# Reading a nanobody interface with a phage associated protein

The starting design is a 120-residue nanobody set against a largely helical face of its target, a phage associated protein.

Target sequence: MNYIHFFSVELPDFMARNNQVAQTLGFGSERYWFWTVDAIAEICKKYHDDELVVKQFGLLFEWLEKQAEGVAQ

Starting nanobody: QVQLVESGGALVQPGGSLRLSCAASGFTDDYGMLSWYRQAPGKEREWVAAIIVVIDRTSYEDSVKGRFTISRDDARNTVYLQMNSLKPEDTAVYYCARYVKEDGEYETYWGQGTQVTVSS

Predicted complex (target, then binder):
Amino acid sequence: MNYIHFFSVELPDFMARNNQVAQTLGFGSERYWFWTVDAIAEICKKYHDDELVVKQFGLLFEWLEKQAEGVAQ
Amino acid sequence: QVQLVESGGALVQPGGSLRLSCAASGFTDDYGMLSWYRQAPGKEREWVAAIIVVIDRTSYEDSVKGRFTISRDDARNTVYLQMNSLKPEDTAVYYCARYVKEDGEYETYWGQGTQVTVSS
């Protein structure tokens, strides 16, 4: 498992794409969440459901949900 | 053929409990998100809860937090919605929906719904 590549390339690329999709589909919208879950699932599958990768995305998804709730105030 | 079938809806008194089931068949994997929605008479369908299988995460609409729990069995063919402390406002047809990506396209599959009525 190449964790340096995951944290230095895979994860930043995911965040950049997530930001673009948030602008296009609307942050916190139903289609935004569908895209986000699908993207996470593809990466987790690529890393064979590695425990660290899965848990990192779990924490990141929780953060995104909290941000969406704060925007909706 | 893909199919979602809800069951477990009933008439219960306020404060009661129900467990809804969503049985899935014909899907090629179970990595996606499964959600519960509800539609009360004269209202639009609204999101209630979701389970994200790949990261084992559950999320809930604020009005059901602490009362409803979404879960799945180890076989990954059935997802449950445990509903406790039911209120008349929870009366609705409950639908499960599954969002999957097939052949580069996003597809949402819906069940037929199960009626939950909370009334004395």

The binder's CDR2 lies on a hydrophobic patch that includes target Val37, Phe57 and Phe61, beside the acidic target Glu65. CDR1 reaches from target Phe34 to Asp49, while CDR3 meets target Phe34, Asp38 and Glu42. Every structure and binding effect here comes from computation, not measurement.

Numbering is sequential along each chain, not by an antibody scheme, and residues are the binder's unless marked as the target's. Each step mutates the reference, the best design so far, and only improvements carry forward.

## 1. Ile52Tyr/Tyr99Phe

Ile52 in CDR2 rests on target Val37 and Phe61, and Tyr99 in CDR3 on target Phe34. What happens when the first gains a ring and the second loses its hydroxyl?

Prediction: The pair is inferior by the score. No reliable pose emerges, so contacts cannot explain the loss.

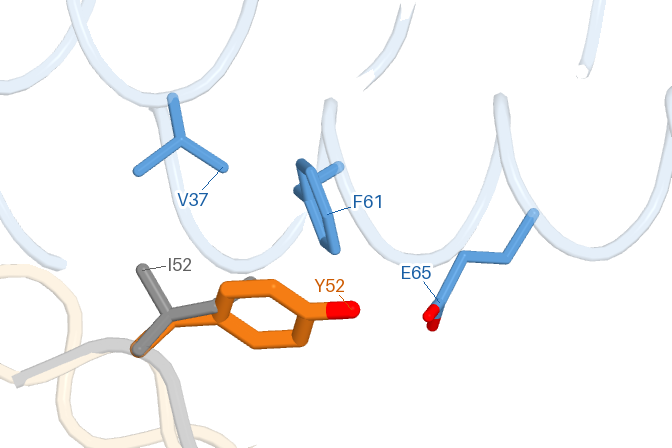
Ile52Tyr near target Val37, Phe61 and Glu65, with the old side chain gray, the new one orange and target residues blue. Here and below, any dashes link polar atoms that lie close in one sampled model; the text counts only contacts that most of the models share.

## 2. Leu34Glu

Leu34 in CDR1 has no consistent contact with the target. Does a negative charge here matter?

Prediction: The modelled interaction gets weaker, and the binder's placement is uncertain. This position usually faces a nanobody's core, where a charge could unsettle the fold.

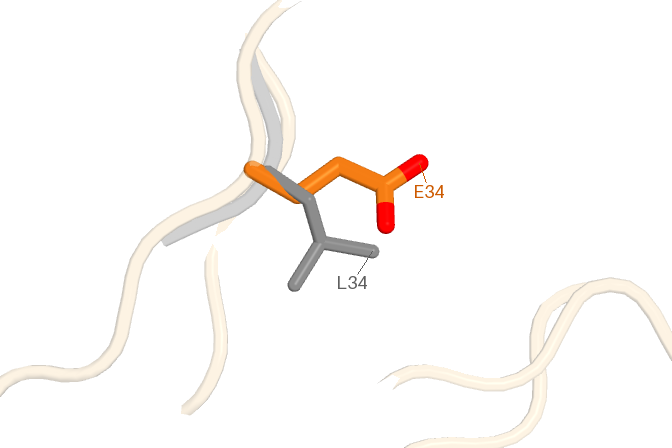
Leu34Glu, with no target residue close enough to draw.

## 3. Arg57His

Arg57 in CDR2 lies against target Phe61 and Glu62 and forms a salt bridge with target Glu65. How does a shorter, mostly neutral histidine compare?

Prediction: Predicted affinity is higher, and this becomes the reference. His57 keeps the same packing partners and hydrogen-bonds to target Glu65. Its compact ring may fit here well enough to outweigh the lost salt bridge.

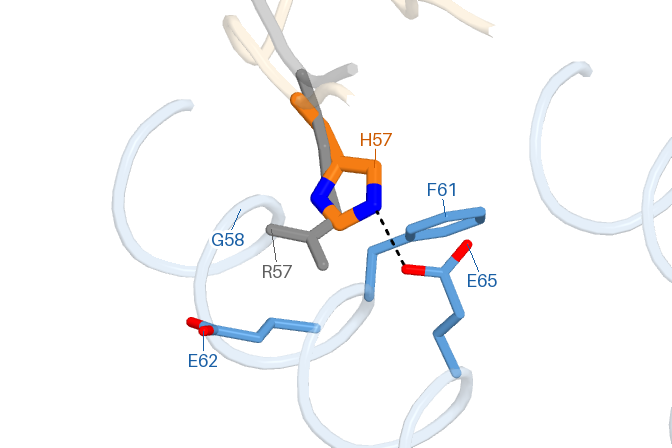
Arg57His among target Gly58, Phe61, Glu62 and Glu65.

## 4. Gly32Leu/Tyr106Asn

Gly32 in CDR1 only grazes target Val37, while Tyr106 in CDR3 leans on target Phe34 and Asp38. What follows from enlarging one and shrinking the other?

Prediction: The modelled interaction gets stronger, and both mutations are kept. Leu32 packs against target Val37 and Asp38, while Asn106 and Tyr99 hydrogen-bond to that aspartate. These gains plausibly outweigh contacts lost by Asp29 and Tyr31, though neither mutation can be credited alone.

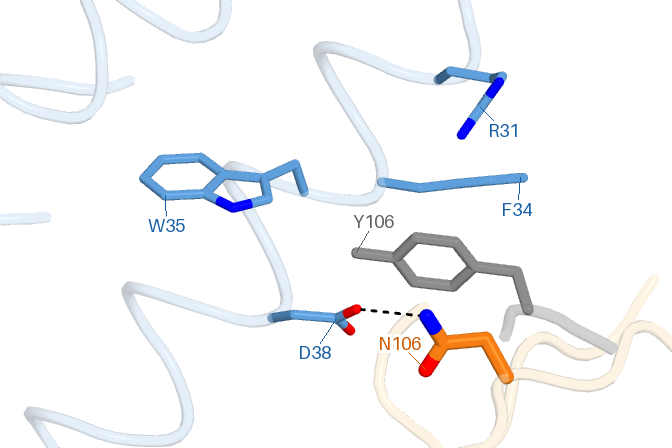
Tyr106Asn beside target Arg31, Phe34, Trp35 and Asp38.

## 5. Leu32Arg

Leu32 now sits on target Val37 and Asp38. What does a positive charge do so near an acid?

Prediction: Predicted affinity is essentially unchanged, so leucine stays. Arg32 forms salt bridges with target Asp38 and Glu42 and touches target Ala41. The new pairings may only repay the lost leucine packing and the cost of stripping water from charges.

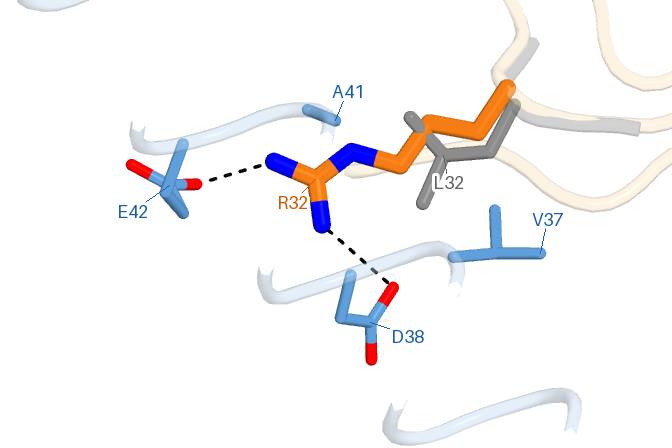
Leu32Arg with target Val37, Asp38, Ala41 and Glu42.

## 6. Ser59Gly/Tyr99Met

Ser59 in CDR2 hydrogen-bonds to target Glu65. Tyr99 contacts target Phe34 and Asp38, with a hydrogen bond to the latter. How do two more flexible residues fare?

Prediction: By the score, this design is far inferior. Gly59 scarcely reaches target Glu65, and Met99 lies on target Phe34 and Val37. Losing both hydrogen bonds and an aromatic ring probably costs more than Lys101 recovers by pairing with target Asp38.

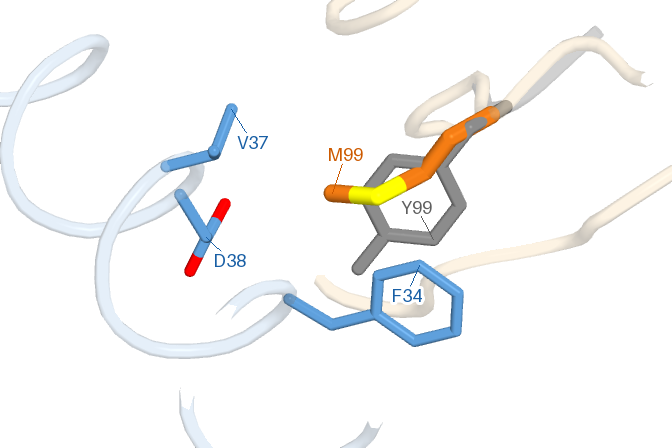
Tyr99Met beside target Phe34, Val37 and Asp38.

## 7. Ile52Pro/Asn106Gln

Ile52 touches target Val37 and Phe61, and Asn106 hydrogen-bonds to target Asp38. What comes of a proline and a longer amide?

Prediction: The modelled interaction gets much weaker. Pro52 retains only target Phe61, Gln106 hardly meets target Asp38, and Tyr99 loses its hold on that aspartate. Thinner packing and broken hydrogen bonds may both contribute.

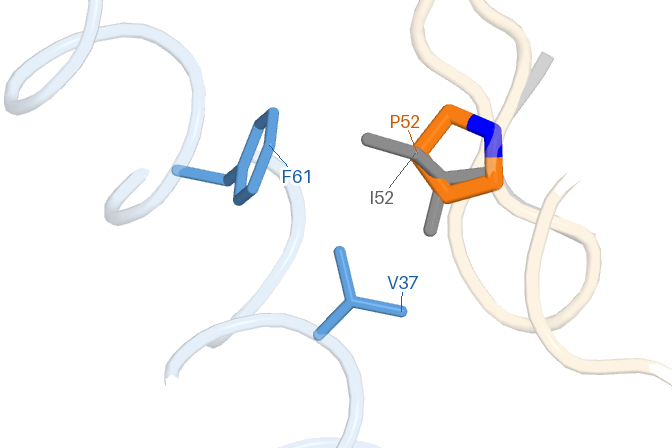
Ile52Pro with target Val37 and Phe61.

## 8. Val54Trp/Ser59Lys

The binder's Val54, in CDR2, nestles against target Ala41 and Cys44, while Ser59 bonds to target Glu65. What if one gains bulk and the other charge?

Prediction: Predicted affinity is lower. Yet Trp54 adds contacts with target Lys45 and Asp49, including a hydrogen bond to the latter, and Lys59 touches target Trp33 and pairs with target Glu65. These richer contacts do not explain the result.

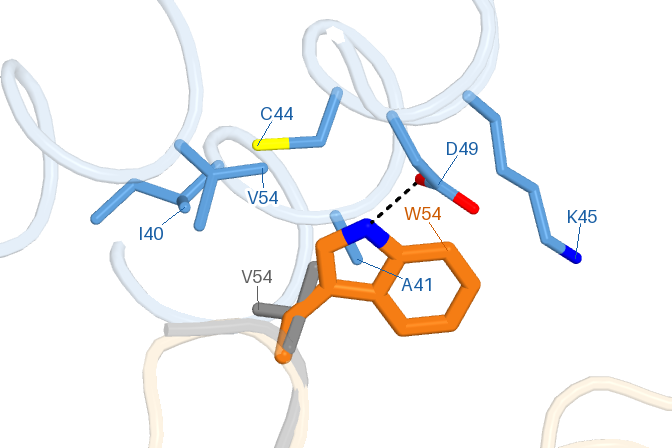
Val54Trp near target Ile40, Ala41, Cys44, Lys45 and Asp49.

## 9. Ser59Arg/Tyr99Phe

Ser59 hydrogen-bonds to target Glu65, and Tyr99 to target Asp38 while resting on target Phe34. How do arginine and phenylalanine serve in their places?

Prediction: This pair is superior by the score and joins the reference. Arg59 forms a salt bridge with target Glu65 and lies along target Phe61. Phe99 keeps target Phe34, Lys101 pairs with target Asp38, and Met33 gains target Val37. Arginine seems suited to an acid bordering an aromatic ring, although its contribution is not isolated.

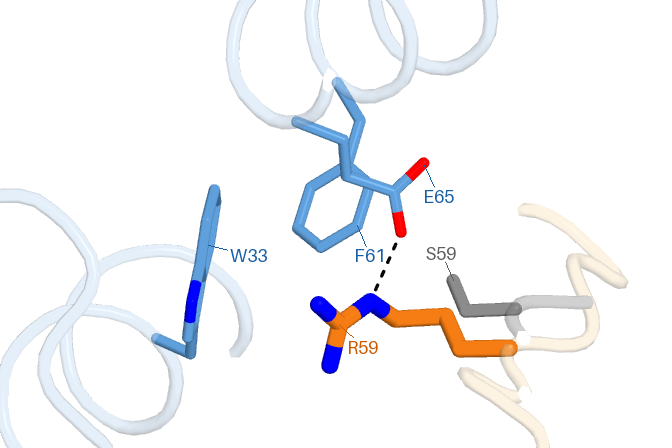
Ser59Arg beside target Trp33, Phe61 and Glu65.

## 10. Ile52Ala/Phe99Tyr

Ile52 spans target Val37 and Phe61, and Phe99 meets target Phe34. What is the effect of trimming the first and returning a hydroxyl to the second?

Prediction: A weaker modelled interaction results. Tyr99 still rests on target Phe34, but Ala52 only brushes its partners, making lost hydrophobic packing the likelier cause.

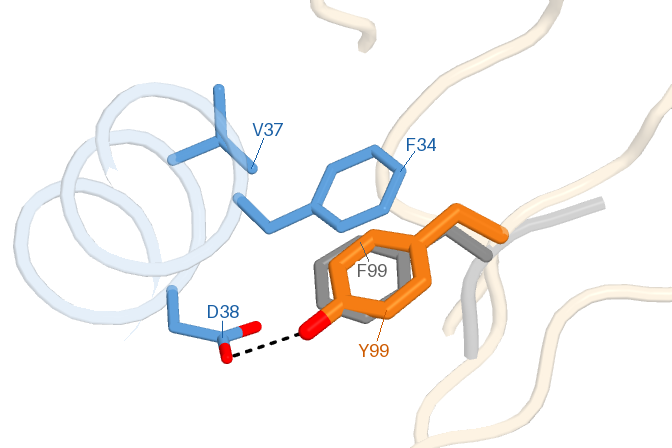
Phe99Tyr with target Phe34, Val37 and Asp38.

## 11. Leu32Tyr/Met33Trp

In the reference's CDR1, Leu32 contacts target Asp38 and Met33 covers target Phe34 and Val37. How does this surface receive two large aromatics?

Prediction: Predicted affinity is much lower. Tyr32 finds no lasting contact, and the binder's Trp33 meets the target's Trp33 and Val37. The binder shifts, breaking framework links from Tyr37 to target Glu30 and from Lys65 to target Glu69. Together the rings probably exceed the available room.

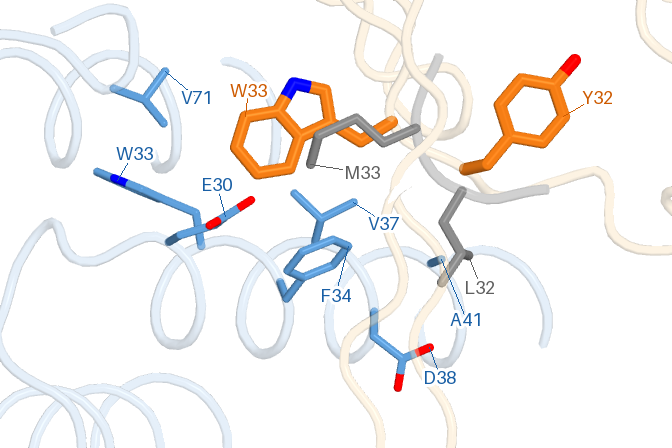
Leu32Tyr/Met33Trp near target Glu30, Trp33, Phe34, Val37 and Asp38.

## 12. Leu32Gly/Asn106Gln

Leu32 and Asn106 both engage target Asp38, by packing and hydrogen bonding respectively. What if one side chain is removed and the other lengthened?

Prediction: The design is far inferior by the score. Both new residues merely skim the target, and Lys101 loses its salt bridge to target Asp38. Renewed contacts by Asp29 and Tyr31 apparently cannot replace the cluster around that aspartate.

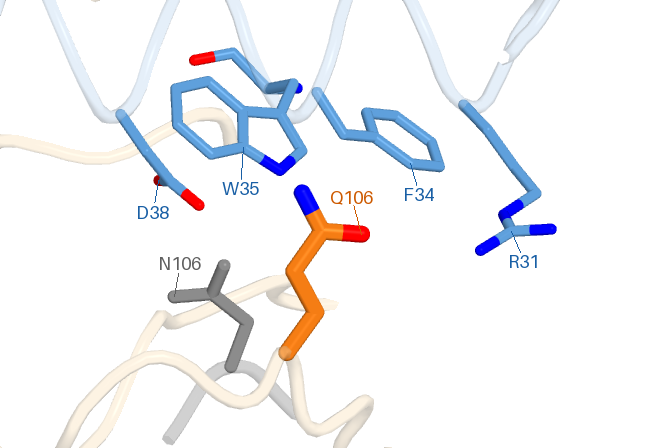
Asn106Gln among target Arg31, Phe34, Trp35 and Asp38.

## 13. Lys101Tyr

Lys101 in CDR3 lies against target Asp38 and forms a salt bridge with it. How does a neutral aromatic compare?

Prediction: The modelled interaction gets far weaker. Tyr101 still touches target Asp38 but offers no opposite charge. As the only mutation, it suggests that this salt bridge matters greatly.

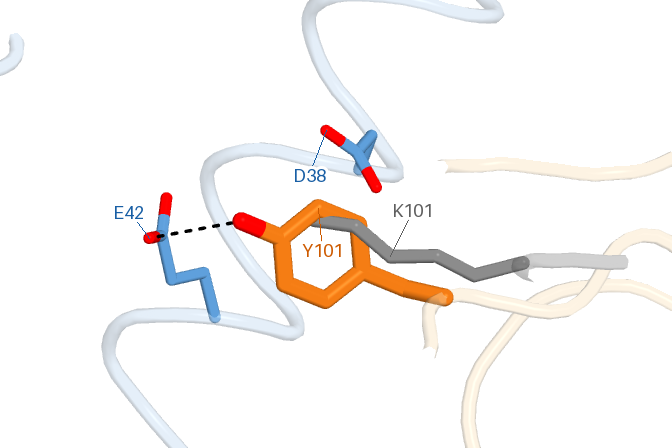
Lys101Tyr beside target Asp38 and Glu42.

## 14. His57Arg/Arg59Ser

His57 and Arg59 share target Phe61 and Glu65, and His57 also touches target Glu62. What happens when both revert to their starting residues?

Prediction: Predicted affinity is lower. Arg57 forms a salt bridge with target Glu65 and Ser59 a hydrogen bond, but position 59 no longer covers target Phe61. The charge is roughly conserved, so placement and packing probably make the difference.

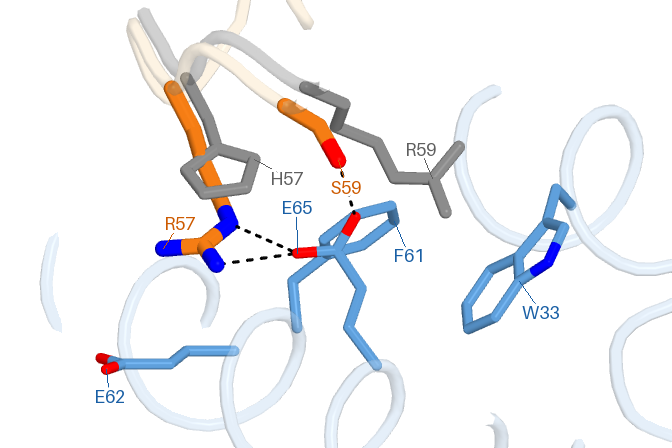
His57Arg/Arg59Ser with target Trp33, Phe61, Glu62 and Glu65.

## 15. Val54Phe/Lys101His

The binder's Val54 touches target Ala41 and Cys44, and Lys101 pairs with target Asp38. What does a ring at each position bring?

Prediction: By the score, the result is greatly inferior. Phe54 lies on target Val37, Ile40 and Ala41, leaving target Cys44. His101 hydrogen-bonds to target Asp38 and touches target Glu42. The missing salt bridge is again a likely factor, though bulk at 54 may contribute.

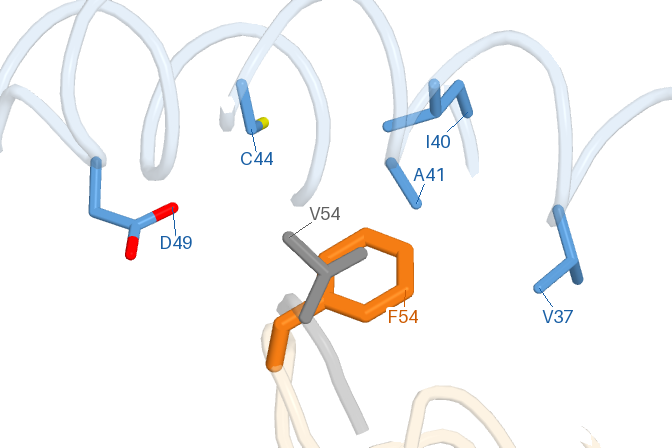
Val54Phe near target Val37, Ile40, Ala41, Cys44 and Asp49.

## 16. Asp29Phe

Asp29 in CDR1 has no stable target partner in the reference. Does a hydrophobic ring change anything?

Prediction: The modelled interaction gets weaker. Phe29 has no stable partner either, so direct contacts leave the loss unexplained.

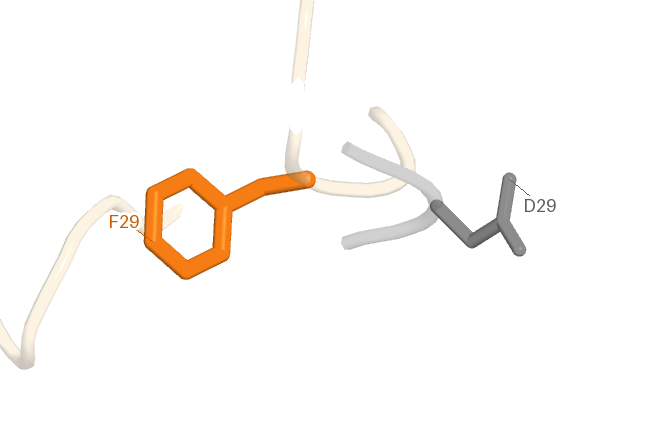
Asp29Phe, with no target residue near enough to show.

## 17. Asp30Glu/Leu32Pro

In CDR1, Asp30 just brushes target Lys45, and Leu32 rests on target Asp38. How do a longer acid and a proline fare?

Prediction: Predicted affinity is far lower. Glu30 gains a salt bridge with target Lys45, while Pro32 sits on target Val37 and Ala41 instead of Asp38. Proline may strain the loop, but the two effects cannot be separated.

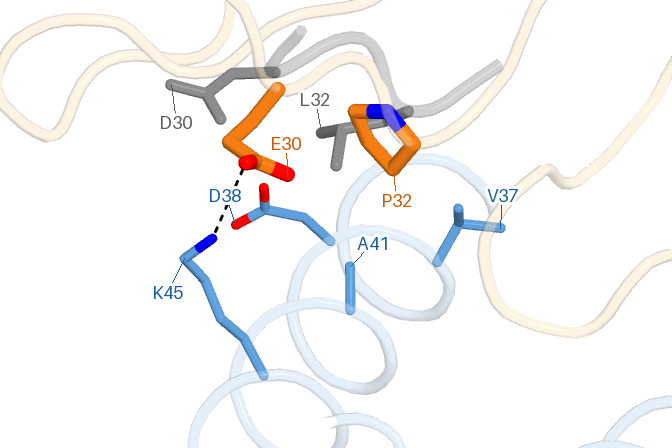
Asp30Glu/Leu32Pro with target Val37, Asp38, Ala41 and Lys45.

## The final design and what the target favors

The best design is the reference from step 9, far superior to the start by the score and with a confidently predicted interface. It carries Gly32Leu/Arg57His/Ser59Arg/Tyr99Phe/Tyr106Asn.

Final nanobody: QVQLVESGGALVQPGGSLRLSCAASGFTDDYLMLSWYRQAPGKEREWVAAIIVVIDHTRYEDSVKGRFTISRDDARNTVYLQMNSLKPEDTAVYYCARFVKEDGENETYWGQGTQVTVSS

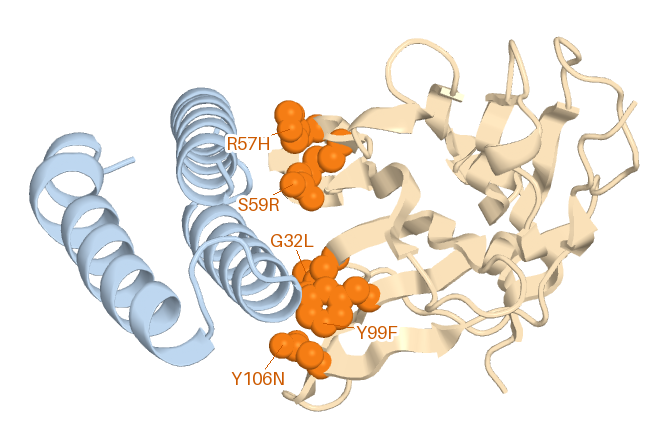
The final complex, with the target pale blue, the binder pale orange and side chains that differ from the start as orange spheres.

The predictions favor a hydrophobic center of mostly moderate size. Met33, Ile52 and Phe99 cover target Phe34, Val37 and Phe61, while the binder's Val54 meets target Ala41 and Cys44. Ile55, never varied, rests on target Phe57, Gly58 and Phe61.

Around this center, they favor several partners for each of two acids. Target Asp38 takes a positive charge from Lys101, a short amide from Asn106 and packing from Leu32, where arginine does about as well. Target Glu65 takes His57 and Arg59, both of which also cover target Phe61. Framework Tyr37 and Lys65 add polar links to target Glu30 and Glu69.

They disfavor losing the charge at 101, an acid at 34 and phenylalanine at 29. On the less certain evidence of paired mutations, they also disfavor replacing Ile52, large aromatics at 32, 33 or 54, glycine or proline at 32, and glutamine at 106. Extra contacts alone do not ensure higher predicted affinity.